Client: A glutamate sits on a helix of my target, the regulatory protein ArsR, with leucines close by. What does a nanobody need to cover such a site?

The target sequence is: MKKDYELLNKLKALSDGTRLEIVALLIEKKMCVCELSKILNMSQPRVSRHLKILTDSGILDYEKTAQKVFYSVKRKDPLNEKFFKIIKGERREKRKNKNSICLC

The starting nanobody is: QVQLVESGGGLVQAEGSLRLSCLVSGDISSIYILGWYRQAPGKQREFVARILGDWILNYADSVRGRFTISKDNSKKTLYLQMGSLQPEDTAVYYCRLAYRGVYWGQGTQVTVSS

Structure prediction before any mutation:
Amino acid sequence: MKKDYELLNKLKALSDGTRLEIVALLIEKKMCVCELSKILNMSQPRVSRHLKILTDSGILDYEKTAQKVFYSVKRKDPLNEKFFKIIKGERREKRKNKNSICLC
Amino acid sequence: QVQLVESGGGLVQAEGSLRLSCLVSGDISSIYILGWYRQAPGKQREFVARILGDWILNYADSVRGRFTISKDNSKKTLYLQMGSLQPEDTAVYYCRLAYRGVYWGQGTQVTVSS
Repeated sequence: MKKDYELLNKLKALSDGTRLEIVALLIEKKMCVCELSKILNMSQPRVSRHLKILTDSGILDYEKTAQKVFYSVKRKDPLNEKFFKIIKGERREKRKNKNSICLC
Repeated sequence: QVQLVESGGGLVQAEGSLRLSCLVSGDISSIYILGWYRQAPGKQREFVARILGDWILNYADSVRGRFTISKDNSKKTLYLQMGSLQPEDTAVYYCRLAYRGVYWGQGTQVTVSS
């Protein structure tokens, strides 16, 4: 039953305060490691380790654009969408950031 | 653009309580992280507590259960309720906001006497 282990793996990935913050930020717009590092006041290696855990669990995706890697939440996954609603909370409507430029 | 002003520091006896405030002024239009950091003499600045949005809270292990971060959106004020204070909590406490940039307050001194 692959779905039973999928839920557990995602719950394990989300059982960390920093990883919840990362997901909440990436719900709003995609970001690179250095942008997350500045926002969280955390070294890039520490941020990258969290991003790997979240990516391996299927909560995040990434895309390589030129010289940069941008992370985003993985949409069109019913389980993820339930987690994103919980993590987003009762926030009011947000406009997507139209720029995906790393601000380092 | 964005300014942070801390208040509420002072001298308190061990096991006492204090509430720090941080007034946020300026234009904030998207998701942001507000938090508290502290720096004791001769030590590096360290994380105390953070709040993202209204409900994602994160605490350093050393303060979990004793400190509570909260905010009042109508007053644009971040709070740190500090209970069961010990001499090792003595530090300058800084408010930090991460939005489209990073902003720090000037700090407020907390001194816990035995």

Consultant: That is Glu21, numbering each chain sequentially rather than by an antibody scheme. The binder's Arg50 starts out salt-bridged to it, while binder Ile33 and Leu52 cover target Leu25. Every structure and every change in binding here is a prediction, not a measurement.

Client: What does isoleucine in place of Val102 do, in the binder's CDR3?

Consultant: It ranks higher and becomes the current lead. Valine only grazes target Lys38, whereas the larger isoleucine also brushes Ile39, and binder Asn58 settles against target Glu21. A closer fit may explain the gain.

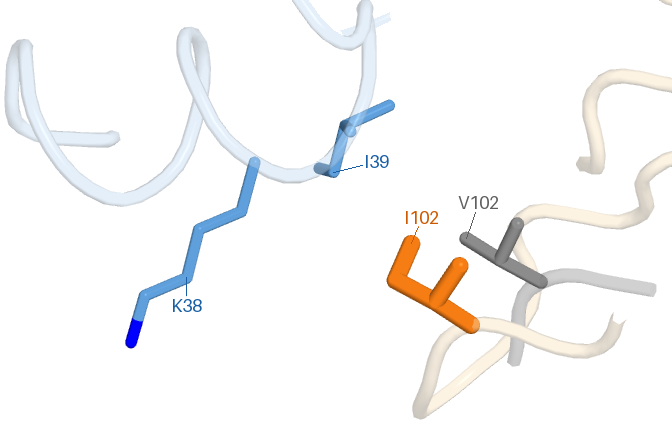
Isoleucine (orange) in place of Val102 (gray), with target Lys38 and Ile39 (blue). Throughout, dashed lines are the polar contacts of just the one model drawn; some don't hold up in repeat predictions, and the text doesn't count them.

Client: Next come glycine in place of Ser30 and valine in place of Ile31 in CDR1, with tryptophan in place of Tyr99 in CDR3.

Consultant: The predicted effect is positive, and all three are kept. Gly30 skims target Arg91, Val31 retains the contact with target Glu28, and binder Asn58 gains a hydrogen bond to the target's Gly17 backbone. Trp99, like the tyrosine, has no stable partner. No single substitution can take the credit.

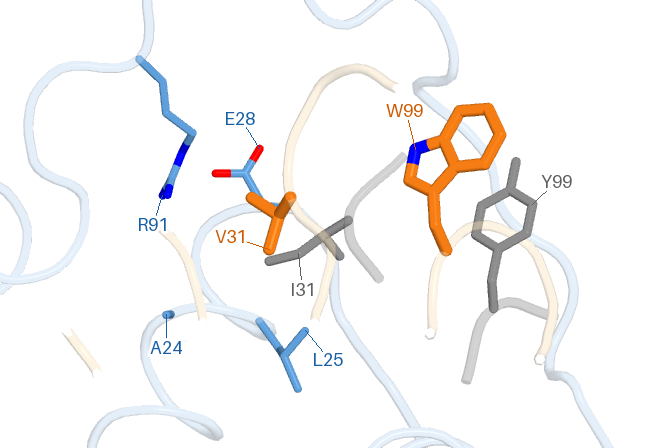
Valine in place of Ile31 and tryptophan in place of Tyr99, with target Leu25, Glu28 and Arg91.

Client: And in CDR2, serine in place of Arg50, with arginine in place of both Gly53 and Asn58?

Consultant: This step ranks better and is carried forward. Arg58 takes over the salt bridge to target Glu21 and lies along Gly17 and Thr18, while the small Ser50 hydrogen-bonds to that same glutamate. Arg53 adds a salt bridge to target Glu28, and binder Trp99 now meets target Leu25 and Glu28. Giving both acids a positive partner probably helps.

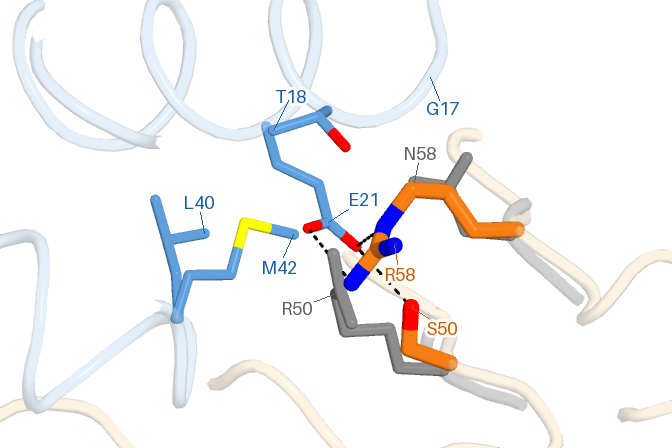
Arginine in place of Asn58 and serine in place of Arg50, with target Gly17, Thr18 and Glu21.

Client: What about leucine in place of Val31, methionine in place of Trp55 and valine in place of Arg96, one in each loop?

Consultant: That ranks far lower, with no reliable binding arrangement. In the current lead, Trp55 hydrogen-bonds to the target backbone at Ile87, and Arg96 does so at Lys38 and Ile39. Neither replacement side chain can donate those bonds, which is a plausible cause.

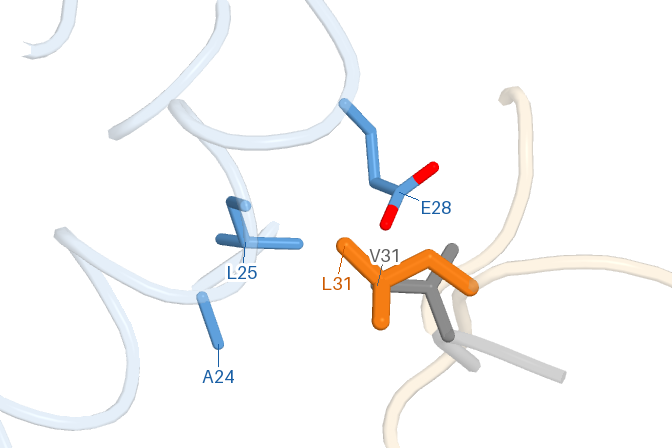
Leucine in place of Val31, overlaid on the earlier pose, with target Ala24, Leu25 and Glu28.

Client: Suppose we have arginine in place of Leu52, valine in place of Ile56 and serine in place of Arg96.

Consultant: Predicted affinity is much lower, and the binder's placement is uncertain. In CDR2, Leu52 normally covers target Glu21, Ala24 and Leu25, and Ile56 reaches target Leu20. A charge may be hard to bury there, and serine is probably too short to replace Arg96's bonds.

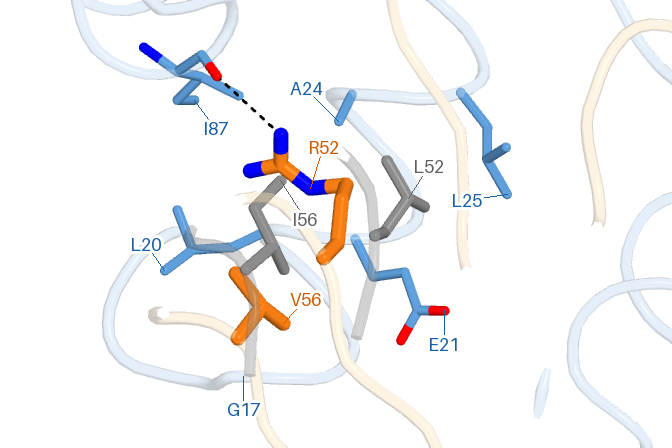
Arginine in place of Leu52 and valine in place of Ile56, with target Leu20, Glu21, Ala24 and Leu25.

Client: How do arginine in place of Ser29, threonine in place of Ile33 and glutamate in place of Trp99 fare?

Consultant: They rank far worse. Binder position 29 stays out of contact. Thr33 hydrogen-bonds to target Glu21 but gives up isoleucine's contact with Leu25. Glu99 merely grazes target Ile39, whereas tryptophan spans Leu25, Glu28, Lys29 and Met31. The new polar bond seems poor compensation for the lost nonpolar cover.

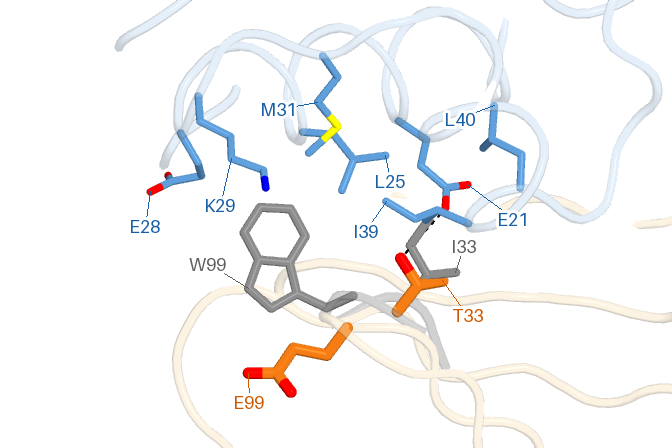
Threonine in place of Ile33 and glutamate in place of Trp99, with target Glu21, Leu25, Glu28 and Ile39.

Client: And asparagine in place of Leu52, alone?

Consultant: It is expected to hurt badly. Asparagine still touches target Glu21 but leaves Ala24 and Leu25, and binder Trp99 loses much of its packing too. Since the two side chains have similar shapes, this suggests the patch needs a nonpolar partner.

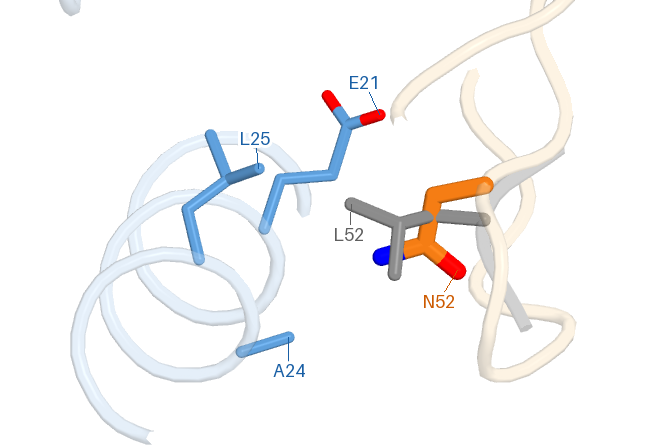
Asparagine in place of Leu52, with target Glu21, Ala24 and Leu25.

Client: What happens with glutamate in place of Arg58?

Consultant: The design ranks much lower, and no convincing complex emerges. An acid replaces the salt-bridge partner of target Glu21, likely turning attraction into repulsion.

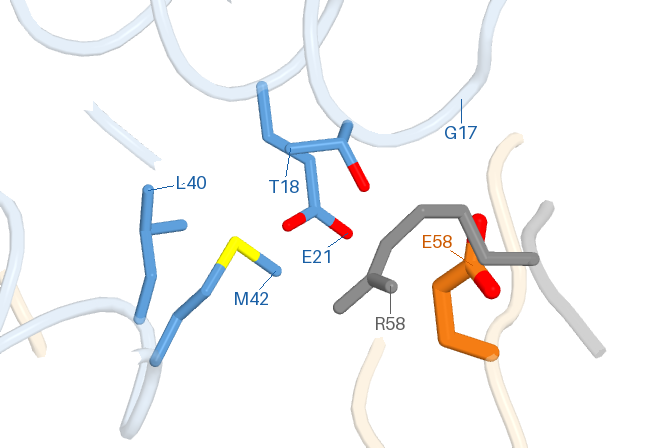
Glutamate in place of Arg58, with target Gly17, Thr18 and Glu21.

Client: Then arginine in place of Ser50, glycine in place of Arg53 and alanine in place of Ile102?

Consultant: The predicted effect is strongly negative. Arg50 regains its salt bridge to target Glu21, but Gly53 loses the one to target Glu28, and Ala102 hardly reaches target Lys38. Binder Ile33 and Trp99 also come away from target Leu25. More charge at Glu21 apparently cannot offset these losses.

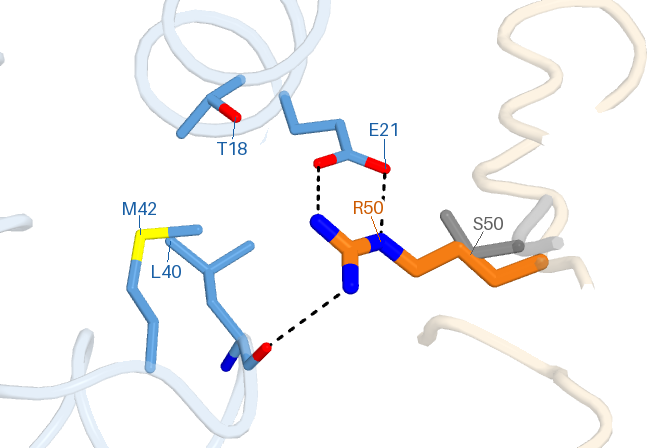
Arginine in place of Ser50, with target Thr18, Glu21, Leu40 and Met42.

Client: What about isoleucine in place of Leu52?

Consultant: It ranks far worse, without a dependable pose. Isoleucine is just as large and nonpolar, but branches nearer the backbone. The fit against target Ala24 and Leu25 therefore seems to depend on shape as well.

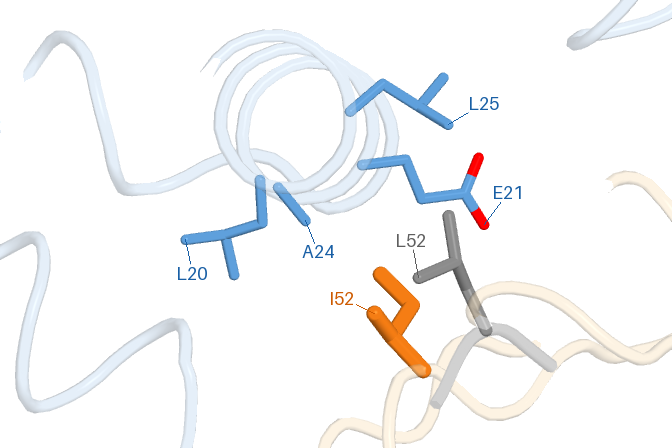
Isoleucine in place of Leu52, with target Leu20, Glu21, Ala24 and Leu25.

Client: Now take leucine in place of both Ser29 and Val31, with valine in place of Ala98.

Consultant: Predicted affinity is far lower. Leu29 finds no partner, Leu31 adds contact with target Leu25, and Val98 rests on target Ile39 as alanine does. However, binder Leu52, Trp55 and Arg96 lose contact with target Leu25, Gly89 and Asn41, respectively. The added bulk may unseat the binder.

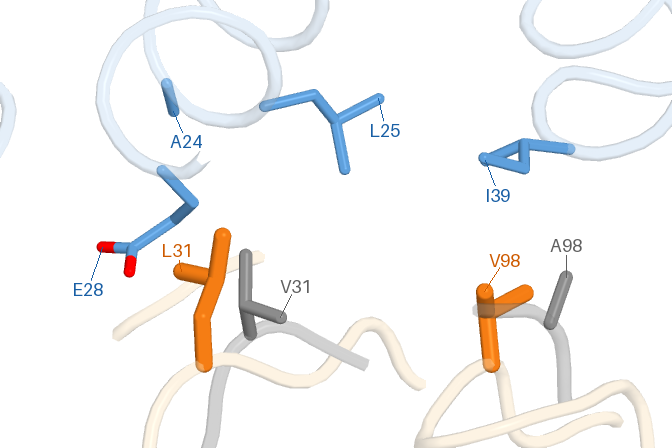
Leucine in place of Val31 and valine in place of Ala98, with target Leu25, Glu28 and Ile39.

Client: And glutamate in place of Arg100, in CDR3?

Consultant: That is expected to help, and it joins the current lead. Arginine has no lasting contact, whereas glutamate forms a salt bridge with target Lys29. Binder Val31 also gains contact with target Leu25. Matching the lysine's charge with its opposite is the likely benefit.

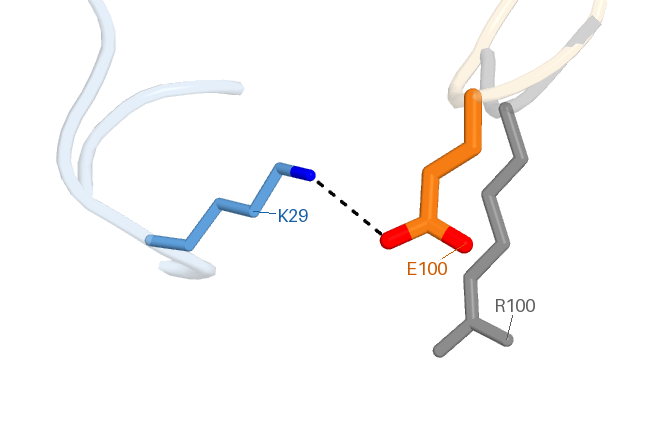
Glutamate in place of Arg100, with target Lys29.

Client: How about arginine in place of Ile56, tyrosine in place of Arg58 and proline in place of Arg96?

Consultant: This step ranks far lower, and the binder cannot be placed with confidence. It removes a nonpolar partner of target Leu20, the salt bridge to Glu21, and the side chain holding the backbone of Lys38 and Ile39. Any of these could matter.

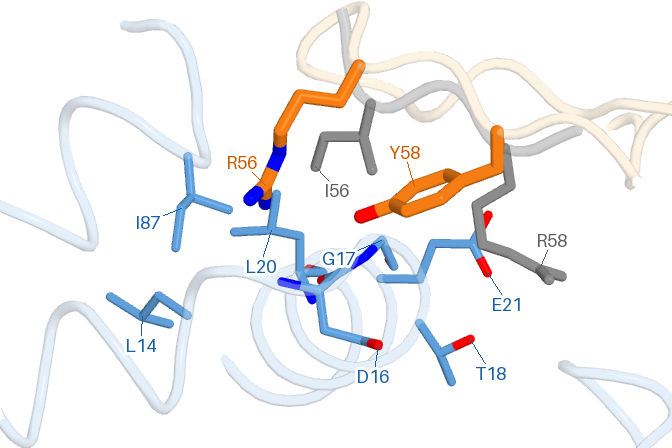
Tyrosine in place of Arg58 and arginine in place of Ile56, overlaid on the earlier pose, with target Gly17, Leu20 and Glu21.

Client: What does threonine in place of Ser50 do?

Consultant: It ranks about the same, so serine stays. Either hydroxyl hydrogen-bonds to target Glu21, and the extra methyl appears tolerated, although the binder's framework Tyr37 loses its hydrogen bond to target Asn41.

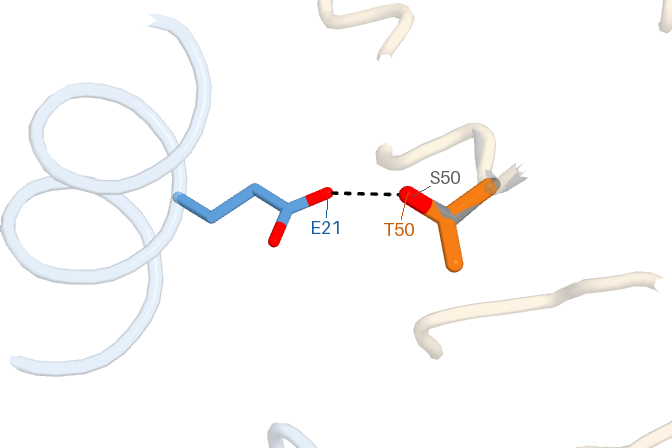
Threonine in place of Ser50, with the old binder overlaid on the new pose beside target Glu21.

Client: And tyrosine in place of Val31?

Consultant: The predicted effect is negative. Tyrosine keeps valine's contact with target Glu28 but not Leu25, and the salt bridge from binder Glu100 to target Lys29 disappears. The ring may be large enough to shift the neighboring loops.

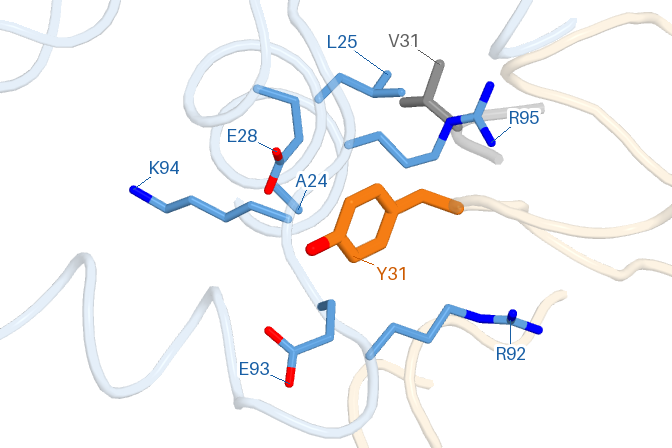
Tyrosine in place of Val31, with target Ala24, Leu25, Glu28 and Arg92 through Arg95.

Client: Consider phenylalanine in place of Ile33, with tyrosine in place of both Trp55 and Arg58.

Consultant: Together they rank much worse, leaving no trustworthy pose to inspect. Phenylalanine may crowd the space isoleucine fills among target Glu21, Leu25 and Ile39. The tyrosines remove arginine's charge and may not reproduce tryptophan's bond to target Ile87.

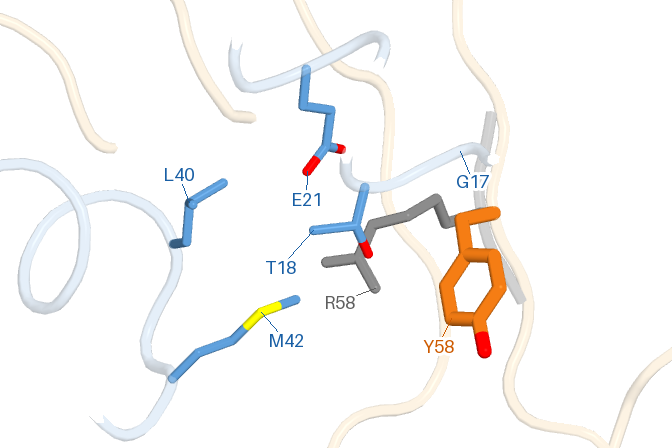
Tyrosine in place of Arg58, overlaid on the earlier pose, with target Gly17, Thr18 and Glu21.

Client: What of leucine in place of Val31, glycine in place of Arg53 and lysine in place of Arg58?

Consultant: That design ranks lower. Leu31 keeps valine's contacts, and Lys58 preserves the salt bridge to target Glu21. Gly53, though, abandons target Glu28 and Lys88, while binder Ile33 and Trp99 slip off target Leu25. The earlier step back to glycine shows similar losses, which points to Arg53 without isolating it.

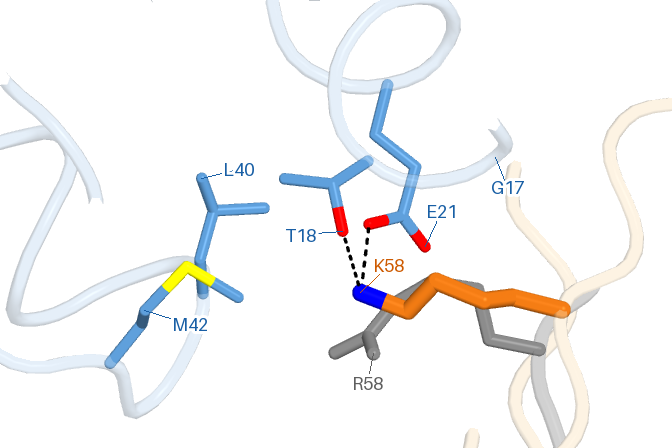
Lysine in place of Arg58, with target Gly17, Thr18 and Glu21.

Client: And alanine in place of Leu52, valine in place of Ile56 and aspartate in place of Arg96?

Consultant: They are expected to hurt greatly, and no clear binding mode appears. The smaller side chains probably leave gaps over target Leu20, Ala24 and Leu25, and aspartate cannot donate arginine's hydrogen bonds to the target backbone.

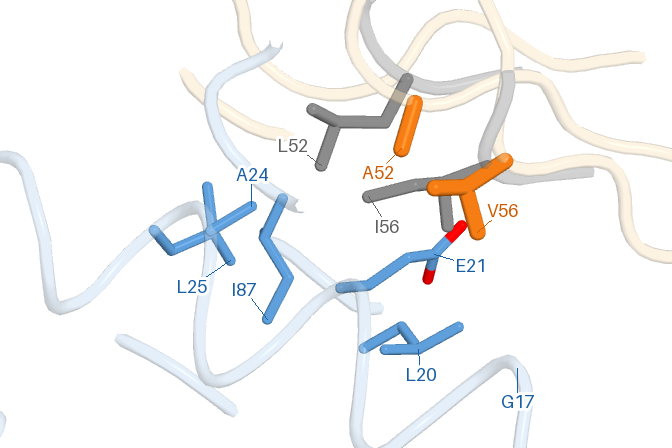
Valine in place of Ile56 and alanine in place of Leu52, overlaid on the earlier pose, with target Leu20, Ala24 and Leu25.

Client: Which design comes out best overall?

Consultant: The current lead, which ranks far higher than the start and has a confidently predicted interface. It carries Gly30, Val31, Ser50, Arg53, Arg58, Trp99, Glu100 and Ile102.

Its sequence is: QVQLVESGGGLVQAEGSLRLSCLVSGDISGVYILGWYRQAPGKQREFVASILRDWILRYADSVRGRFTISKDNSKKTLYLQMGSLQPEDTAVYYCRLAWEGIYWGQGTQVTVSS

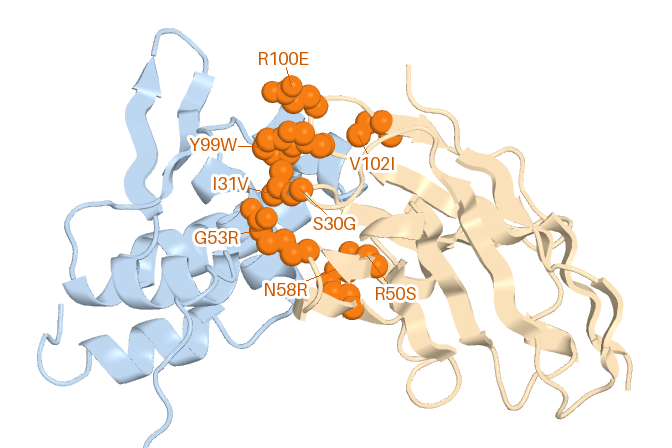
The whole final complex, with the target pale blue, the binder pale orange and side chains that differ from the start as orange spheres.

Client: So what does this target want from a binder?

Consultant: The predictions favor a closely fitted nonpolar center ringed by complementary charges. Binder Leu52 is the clearest requirement, covering target Leu25 together with Val31, Ile33 and Trp99. Target Glu21 suits a positive side chain at binder position 58 and a small hydroxyl at 50. Target Glu28 pairs with binder Arg53, and target Lys29 with binder Glu100. Binder Trp55 and Arg96 hold the target backbone and Ile56 covers target Leu20, though the evidence for those three comes only from combined substitutions.

The predictions argue against a polar or differently branched residue at binder position 52, an acid at 58 and a large ring at 31. They also disfavor combinations that gain a contact while uncovering target Leu25.